Designing an antibody Fv against ribosomal protein bS6

The target is small ribosomal subunit protein bS6 from the Patescibacteria group (residues unprefixed): MSIYEFALVLREEAGKSEAELKKIAAEIVSKVKGKITSINSLGLKQLSYPVKKALKGWVLFMEIEAEGSEMKSLDRNLKINDQVLRNLIIKKE

The starting Fv, with heavy (H:) and light (L:) chains each numbered sequentially: VH: QVQLVQSGAEVKKPGASVKVSCKASGYTNVIYVDHWVRQAPGQGLEYMGWIVYEIGRTNYAQKFQGRVTMTRDTSISTVYMEVRRLRSDDTAVYYCATMGQGQNVWGQGTLVTVSS VL: DIVMTQSPSSLSASVGDRVTITCRASQNNDDDLHWYQHEPGKAPKLLIYAADNLYGGVTSRFSGSGSGTDFTLTISTLQPEDFATYYCLQDEFLLQTFGGGTKVDIK

Co-folded model of the target and the binder:
Amino acid sequence: MSIYEFALVLREEAGKSEAELKKIAAEIVSKVKGKITSINSLGLKQLSYPVKKALKGWVLFMEIEAEGSEMKSLDRNLKINDQVLRNLIIKKE
Amino acid sequence: QVQLVQSGAEVKKPGASVKVSCKASGYTNVIYVDHWVRQAPGQGLEYMGWIVYEIGRTNYAQKFQGRVTMTRDTSISTVYMEVRRLRSDDTAVYYCATMGQGQNVWGQGTLVTVSS
Amino acid sequence: DIVMTQSPSSLSASVGDRVTITCRASQNNDDDLHWYQHEPGKAPKLLIYAADNLYGGVTSRFSGSGSGTDFTLTISTLQPEDFATYYCLQDEFLLQTFGGGTKVDIK
Repeated sequence: MSIYEFALVLREEAGKSEAELKKIAAEIVSKVKGKITSINSLGLKQLSYPVKKALKGWVLFMEIEAEGSEMKSLDRNLKINDQVLRNLIIKKE
Repeated sequence: QVQLVQSGAEVKKPGASVKVSCKASGYTNVIYVDHWVRQAPGQGLEYMGWIVYEIGRTNYAQKFQGRVTMTRDTSISTVYMEVRRLRSDDTAVYYCATMGQGQNVWGQGTLVTVSS
Repeated sequence: DIVMTQSPSSLSASVGDRVTITCRASQNNDDDLHWYQHEPGKAPKLLIYAADNLYGGVTSRFSGSGSGTDFTLTISTLQPEDFATYYCLQDEFLLQTFGGGTKVDIK
């Protein structure tokens, strides 16, 4: 088990509220048997350039505990998810 | 495509601080990670740490923990790297970069000279 | 923490030689290893990313191989412009570690 920082940018259409977007993030993390230790929404942000033709996105930032092998699978799966504009996974020391 | 432009060379005395800026021009990703690397004369590349531009989260290599602070100003697309309590062995060229995973955008480097 | 062991630390070779440089990671790194060329006074230059992918615009004389813990950079036919120091960089979810470098001198 290691600690990761995990950022998601979701399509505006992925949810209607920060609470709904946090549930989506929780579902994503649960699929890799991870545990969310903190989660913050930065809200719906105007993007500095279009991403997959989207001009806005919900920005979520989390700290999670997970196995490293599961996190590589997560990273791969998120890159092909149509609701996910960007993701970032950062391993803490 | 992004370009990274760093502030100019600096000369400092031991014990002082230096703050190097790195301005991104062009489009950056919504989640932009700015890395800092230095090279002292006659030494290899030394990784210092990173900052996630959008949220201000940082991670510092153990050698620099407690002496380095990275911050950003989102209004001007700029990150800052500050080294405090400078020593003569902090003399180096300091680079900001987006790197790894097929990314290769580097600032031009900033020479910081620490001499009495 | 991952330790990167790069070898050799230096070598001398002639134009036309095949040069091989290795990095060994202390832990399984899958293919999250990148190769850089560095000339004094210039920013580092990416050659190979994700173990074996040639970065755009880089000459095909450079190639990378390996996975897990053992990685190799190969210069098939050394040219005068290849005189430089080469670094591997391990990147596991932005946990970055450079190897010690390999200085390539032309005989």

All structures and effects on binding here are a model's predictions, presumably reasonable guesses, and none has been measured.

Round 1. H:V52->T changes a CDR-H2 residue that rests against L88 on a target strand. Predicted affinity decreases, and the starting design remains the running best. The variant cannot be placed reliably on the target. Threonine swaps a methyl for a hydroxyl, which probably suits this nonpolar surface poorly.

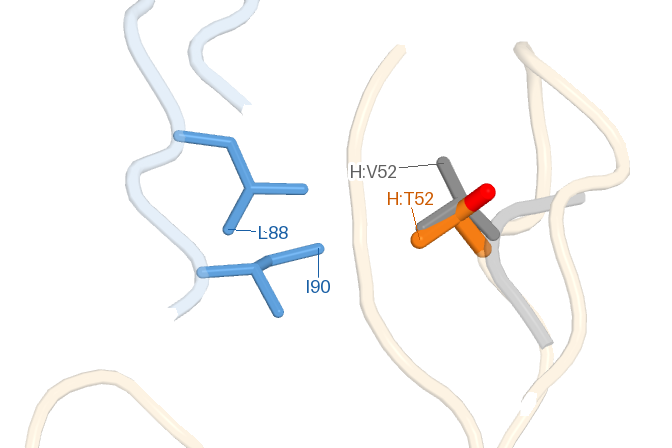
H:V52->T near L88 and I90, with the old side chain gray, the new one orange and target residues blue. The close-ups each come from a single predicted structure, whose polar contacts are dashed; only those that persist from model to model count as bonds in the text.

Round 2. H:Y27->W/H:N29->E/L:F93->W alters two loops. In CDR-H1, H:Y27 grazes S48 and H:N29 has no consistent partner. In CDR-L3, L:F93 nestles among Y4, M71, K72, D75 and I89 to K91, with a backbone hydrogen bond to K91. The combination is predicted to impair binding and is dropped. The pose is again uncertain, and no single change can be blamed.

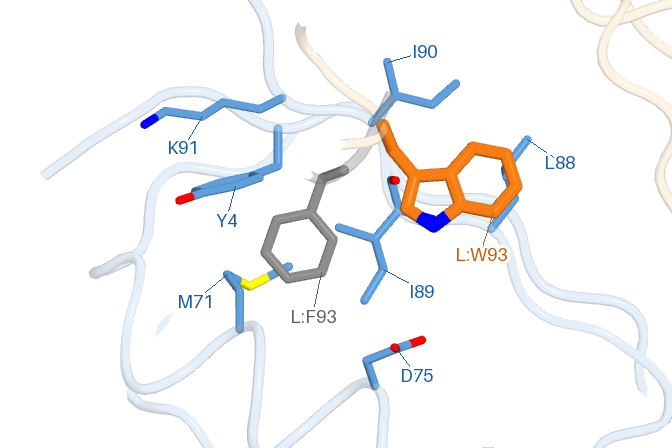
L:F93->W, laid onto the earlier pose, with Y4, M71, D75 and L88 to K91.

Round 3. H:T28->L replaces a CDR-H1 residue whose backbone hydrogen-bonds to S48, in a target loop. Predicted affinity rises, making this the running best. The backbone bond persists, and H:R57 now lies against E5. Leucine adds no contact of its own, so the local contacts do not explain the gain.

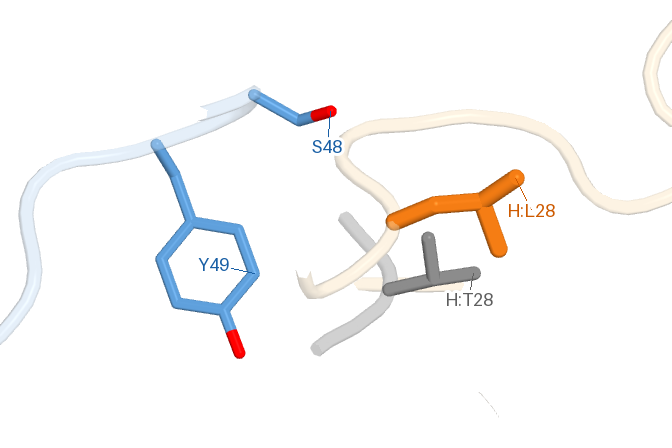
H:T28->L beside S48 and Y49.

Round 4. H:G100->E adds an acid at a CDR-H3 position with no regular contact. The change is expected to enhance affinity and is carried forward. H:E100 forms a salt bridge with R86, the likely source of the gain. H:N29 gives up a hydrogen bond to that arginine, while H:I31 settles against it and H:V52 meets F61.

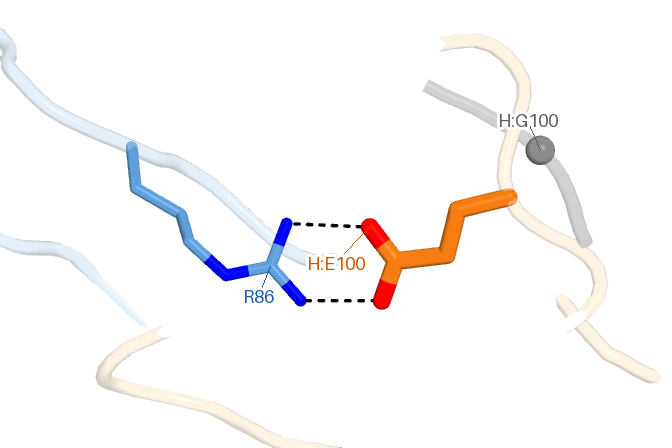
H:G100->E with R86.

Round 5. In H:Y27->N/H:V30->S/L:F93->W, the outgoing tyrosine lies along S48 and Y49, the valine touches V9 and L47, and the phenylalanine occupies its site by Y4 and M71. This variant is predicted to bind worse, so the running best stands. L:W93 keeps the phenylalanine's contacts, but H:N27 loses Y49 and H:S30 only brushes its neighbors. Reduced nonpolar contact in CDR-H1 is a plausible cause, though the changes are not separated.

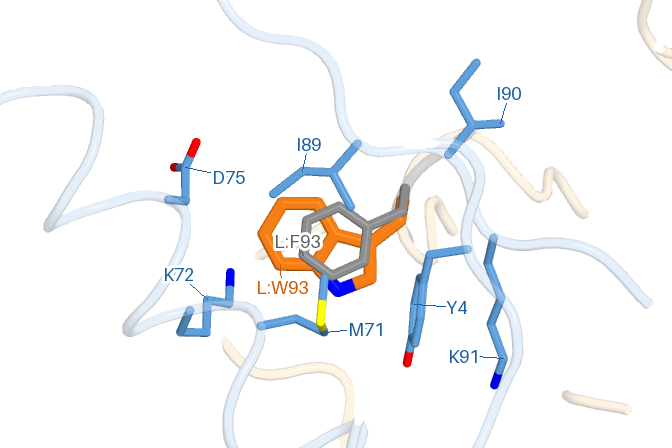
L:F93->W among Y4, M71, K72, D75 and I89 to K91.

Round 6. H:V30->I/H:V52->I/L:L95->R enlarges three side chains, which respectively touch V9 and L47, F61, and K91. Predicted affinity increases, and all three enter the running best. H:I30 additionally reaches K45, V59 and R86, while H:I52 stays on F61. L:R95 contacts E93 and hydrogen-bonds to its backbone, despite sitting near the positive K91. Fuller packing and the new bond may both help, but the credit belongs to the set.

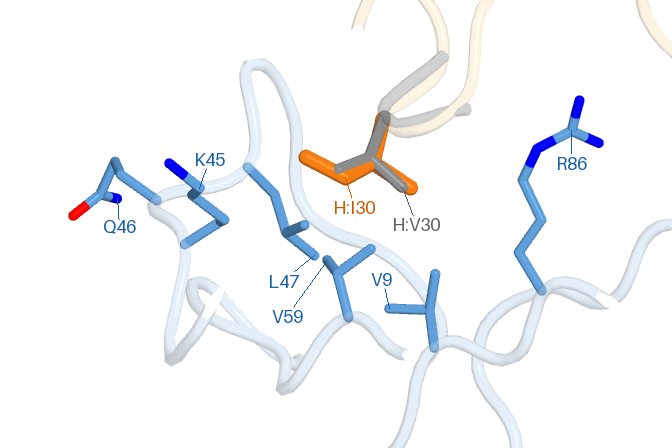
H:V30->I with V9, K45, Q46, L47, V59 and R86.

Round 7. H:E54->F puts an aromatic ring at a CDR-H2 position that has no lasting partner. Predicted affinity falls sharply, and the glutamate stays. The ring reaches L42, but H:I30 loses V59 and H:I31 loses both V9 and V59. The peripheral contact seems to come at the cost of CDR-H1 packing.

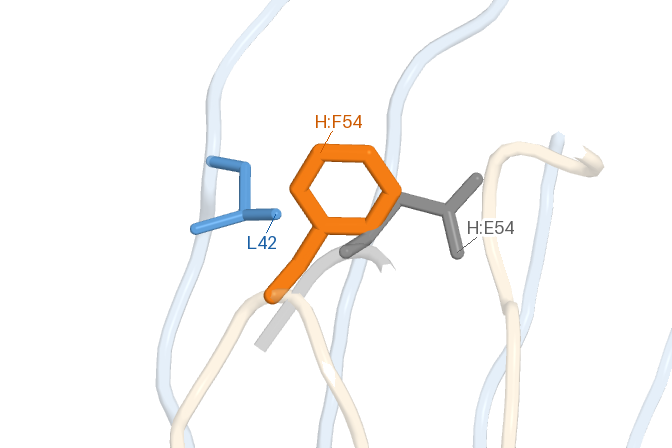
H:E54->F beside L42.

Round 8. H:Q101->K adds a positive charge at a CDR-H3 residue that does not engage the target. Predicted affinity is essentially unchanged, and the running best is kept. Lysine finds no stable partner either, which probably explains the indifference.

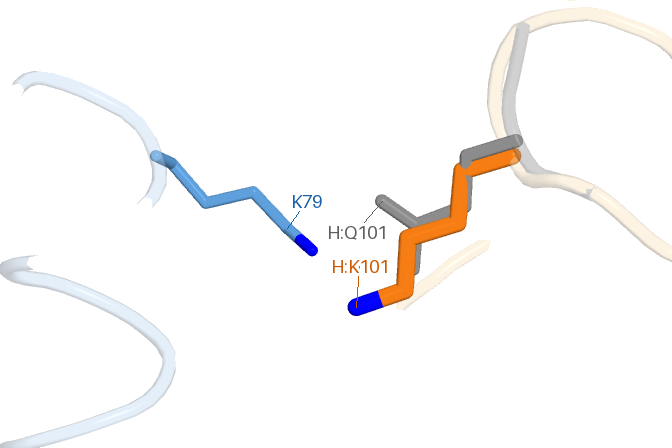
H:Q101->K with K79.

Round 9. H:I30->N substitutes an amide for the side chain lying among V9, K45, L47, V59 and R86. The variant is predicted to bind far worse and is discarded. Asparagine holds none of these contacts and the pose shifts, breaking the H:N29 hydrogen bond to Y49 and the L:D30 salt bridge to K72. Position H:30 appears to be a hydrophobic anchor, consistent with serine's poor contact in round 5.

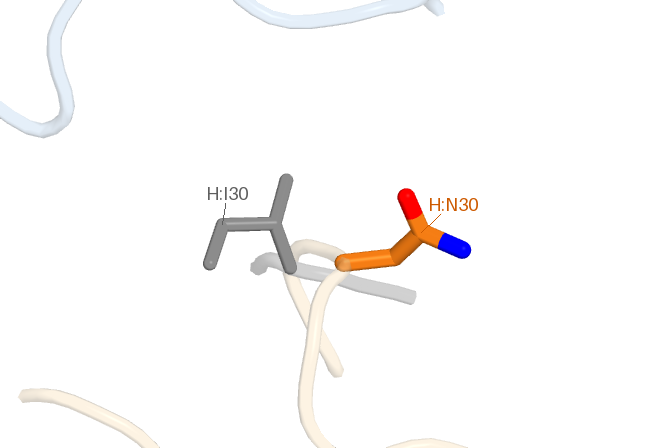
H:I30->N, with the old binder laid onto the new pose and no target residue close enough to draw.

Round 10. H:E54->F/H:M99->G/H:Q101->K changes three residues, none in sustained contact with the target. Together they are expected to reduce affinity, and none is adopted. H:F54 only skims L42, and the other two remain unengaged. H:I30 loses V9 and H:I31 loses V59, echoing round 7. The phenylalanine is thus the leading suspect, although the penalty is smaller here and glycine's part is unknown.

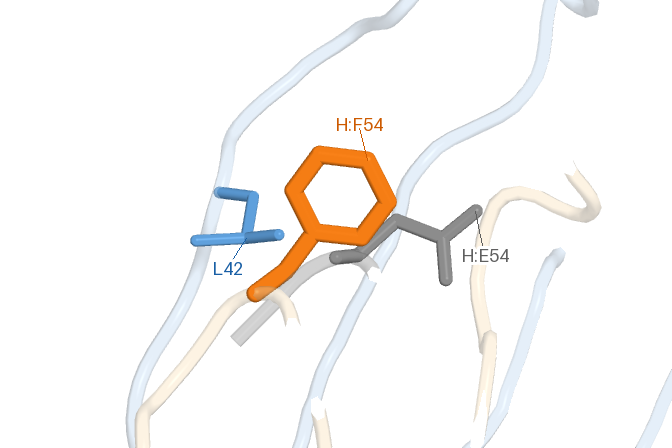
H:E54->F and the target's L42.

Round 11. H:L28->S shrinks the residue whose backbone bonds to S48. A large decrease in predicted affinity follows, so leucine remains. Serine hydrogen-bonds to the S48 backbone and touches S48 and Y49, but the pose moves: H:Y27 leaves both residues and H:N29 loses its bond to Y49. With leucine favored over both threonine and serine, a larger nonpolar residue may help position this loop.

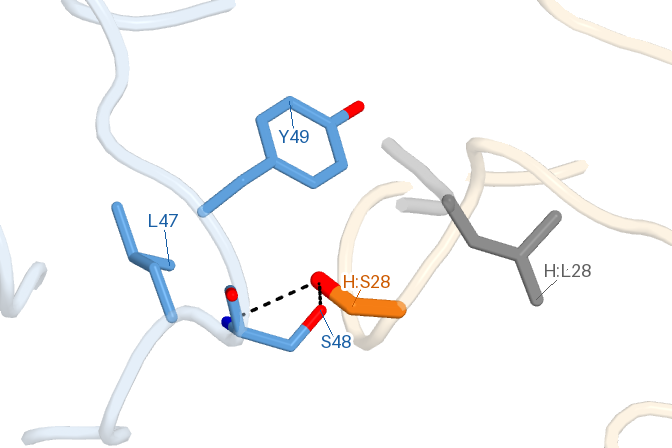
H:L28->S with L47, S48 and Y49.

Round 12. H:N29->S shortens a side chain that hydrogen-bonds to Y49 and leans on R86. The model predicts about the same affinity, and the running best keeps asparagine. Serine makes only glancing contact with either residue, suggesting that this hydrogen bond contributes little by itself.

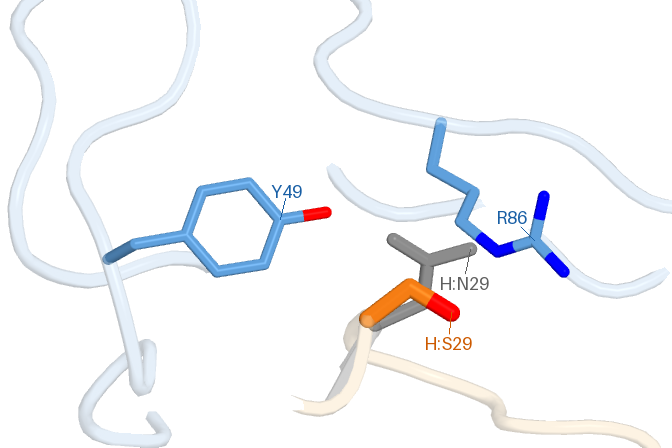
H:N29->S near Y49 and R86.

Round 13. H:Y27->M/H:I55->W/L:R95->E replaces the residues contacting S48 and Y49, F61, and K91 and E93, respectively. The set is predicted to impair binding severely and is set aside. Methionine preserves the tyrosine's contacts. H:W55 spreads over A7, L42 and F61, while H:I31 loses A7 and V59 and H:I52 loses F61. L:E95 loses E93 and forms no salt bridge with K91. Crowding by tryptophan and removal of arginine could each contribute.

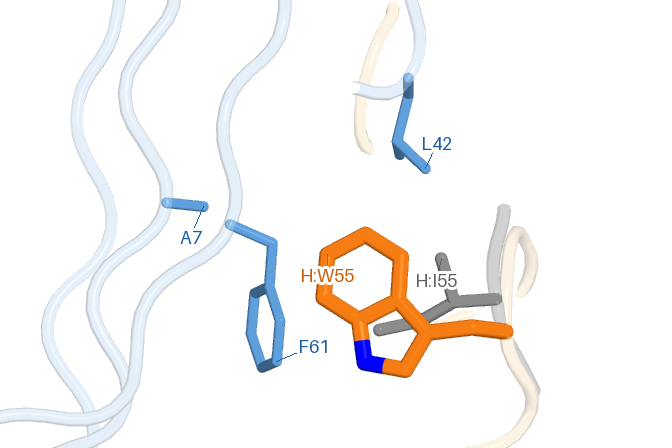
H:I55->W with A7, L42 and F61.

Round 14. L:R95->F exchanges the arginine that touches K91 and bonds to the E93 backbone for an aromatic ring. Predicted affinity falls steeply, and arginine is retained. Phenylalanine scarcely reaches E93, and neighboring L:L94 loses L88. The target's charged C-terminus probably favors a long hydrogen-bond donor, something leucine, glutamate and phenylalanine cannot supply.

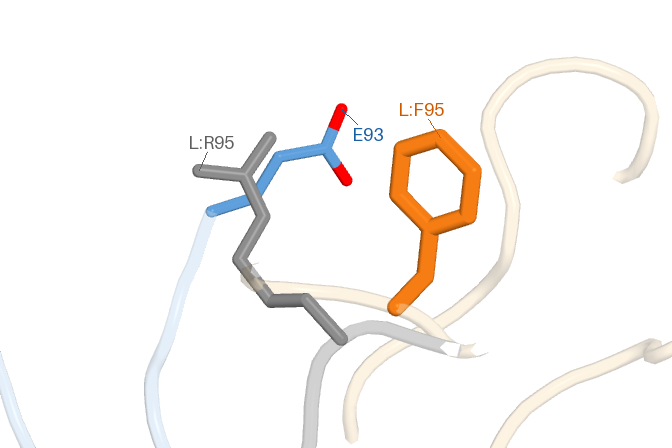
L:R95->F near E93, with the old binder laid onto the new pose.

Round 15. L:Q96->P restricts the CDR-L3 backbone at a residue with no persistent target contact. Expected affinity holds roughly level, leaving the running best as it is. Proline also stays clear of the target. L:E92 switches its salt bridge from K91 to K72 and L:F93 loses D75, a rearrangement that seems to balance out.

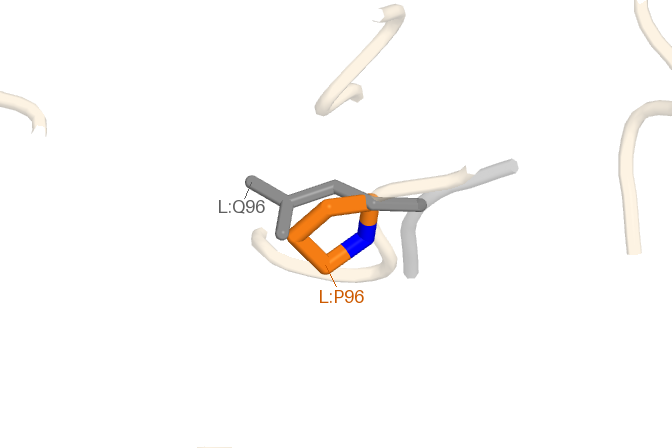
L:Q96->P, with no target residue close enough to draw.

Round 16. L:F93->I removes the ring seated between Y4, the helix bearing M71, K72 and D75, and the strand from I89 to K91. This is expected to reduce affinity greatly and is not kept. Isoleucine retains I89, I90 and the backbone bond to K91, but loses Y4 and the helix. It is probably too short to span the site, which both phenylalanine and the tryptophan of round 5 can do.

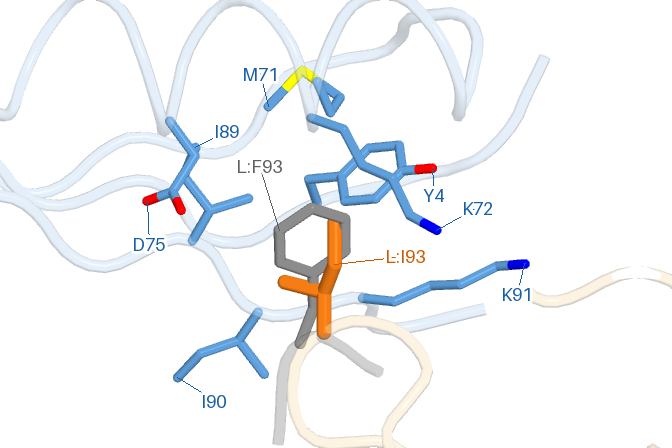
L:F93->I with Y4, M71, K72, D75 and I89 to K91.

The best design overall comes from round 6 and carries H:T28->L/H:V30->I/H:V52->I/H:G100->E/L:L95->R. It has a confidently modelled interface and is predicted to bind far better than the start.

Its sequence: VH: QVQLVQSGAEVKKPGASVKVSCKASGYLNIIYVDHWVRQAPGQGLEYMGWIIYEIGRTNYAQKFQGRVTMTRDTSISTVYMEVRRLRSDDTAVYYCATMEQGQNVWGQGTLVTVSS VL: DIVMTQSPSSLSASVGDRVTITCRASQNNDDDLHWYQHEPGKAPKLLIYAADNLYGGVTSRFSGSGSGTDFTLTISTLQPEDFATYYCLQDEFLRQTFGGGTKVDIK

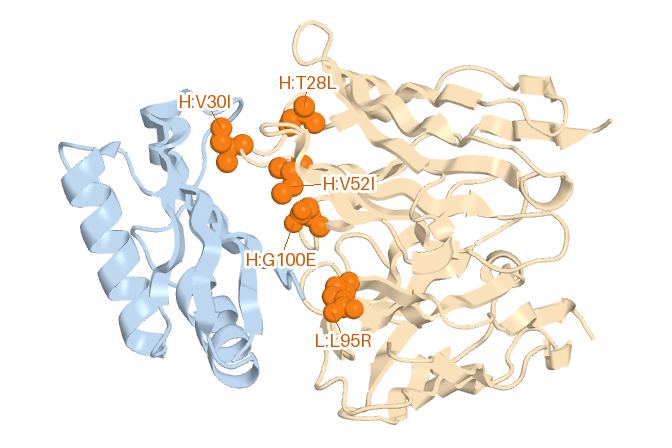
The final complex, with the target pale blue, the binder pale orange and side chains that differ from the start shown as orange spheres.

Against this target, the predictions favor hydrophobic anchors bordered by polar contacts. Isoleucine at H:30 covers V9, L47 and V59, with H:I31 beside it and aliphatic residues at H:52 and H:55 against F61. Phenylalanine at L:93 bridges Y4, the M71 helix and the I89 strand, while leucine is preferred at H:28 beside the S48 loop. Around these, the model favors an acid at H:100 for R86 and arginine at L:95 for the E93 backbone. L:D30 and L:D32 pair with K72, and H:R57 with E5, though these go untested.

The predictions argue against polar residues at H:30 or H:52, serine at H:28, a smaller aliphatic residue at L:93, and phenylalanine at H:54 or L:95. Positions H:29, H:101 and L:96 tolerate the substitutions tried. An added contact can accompany lower predicted affinity when it comes with the loss of existing CDR-H1 contacts.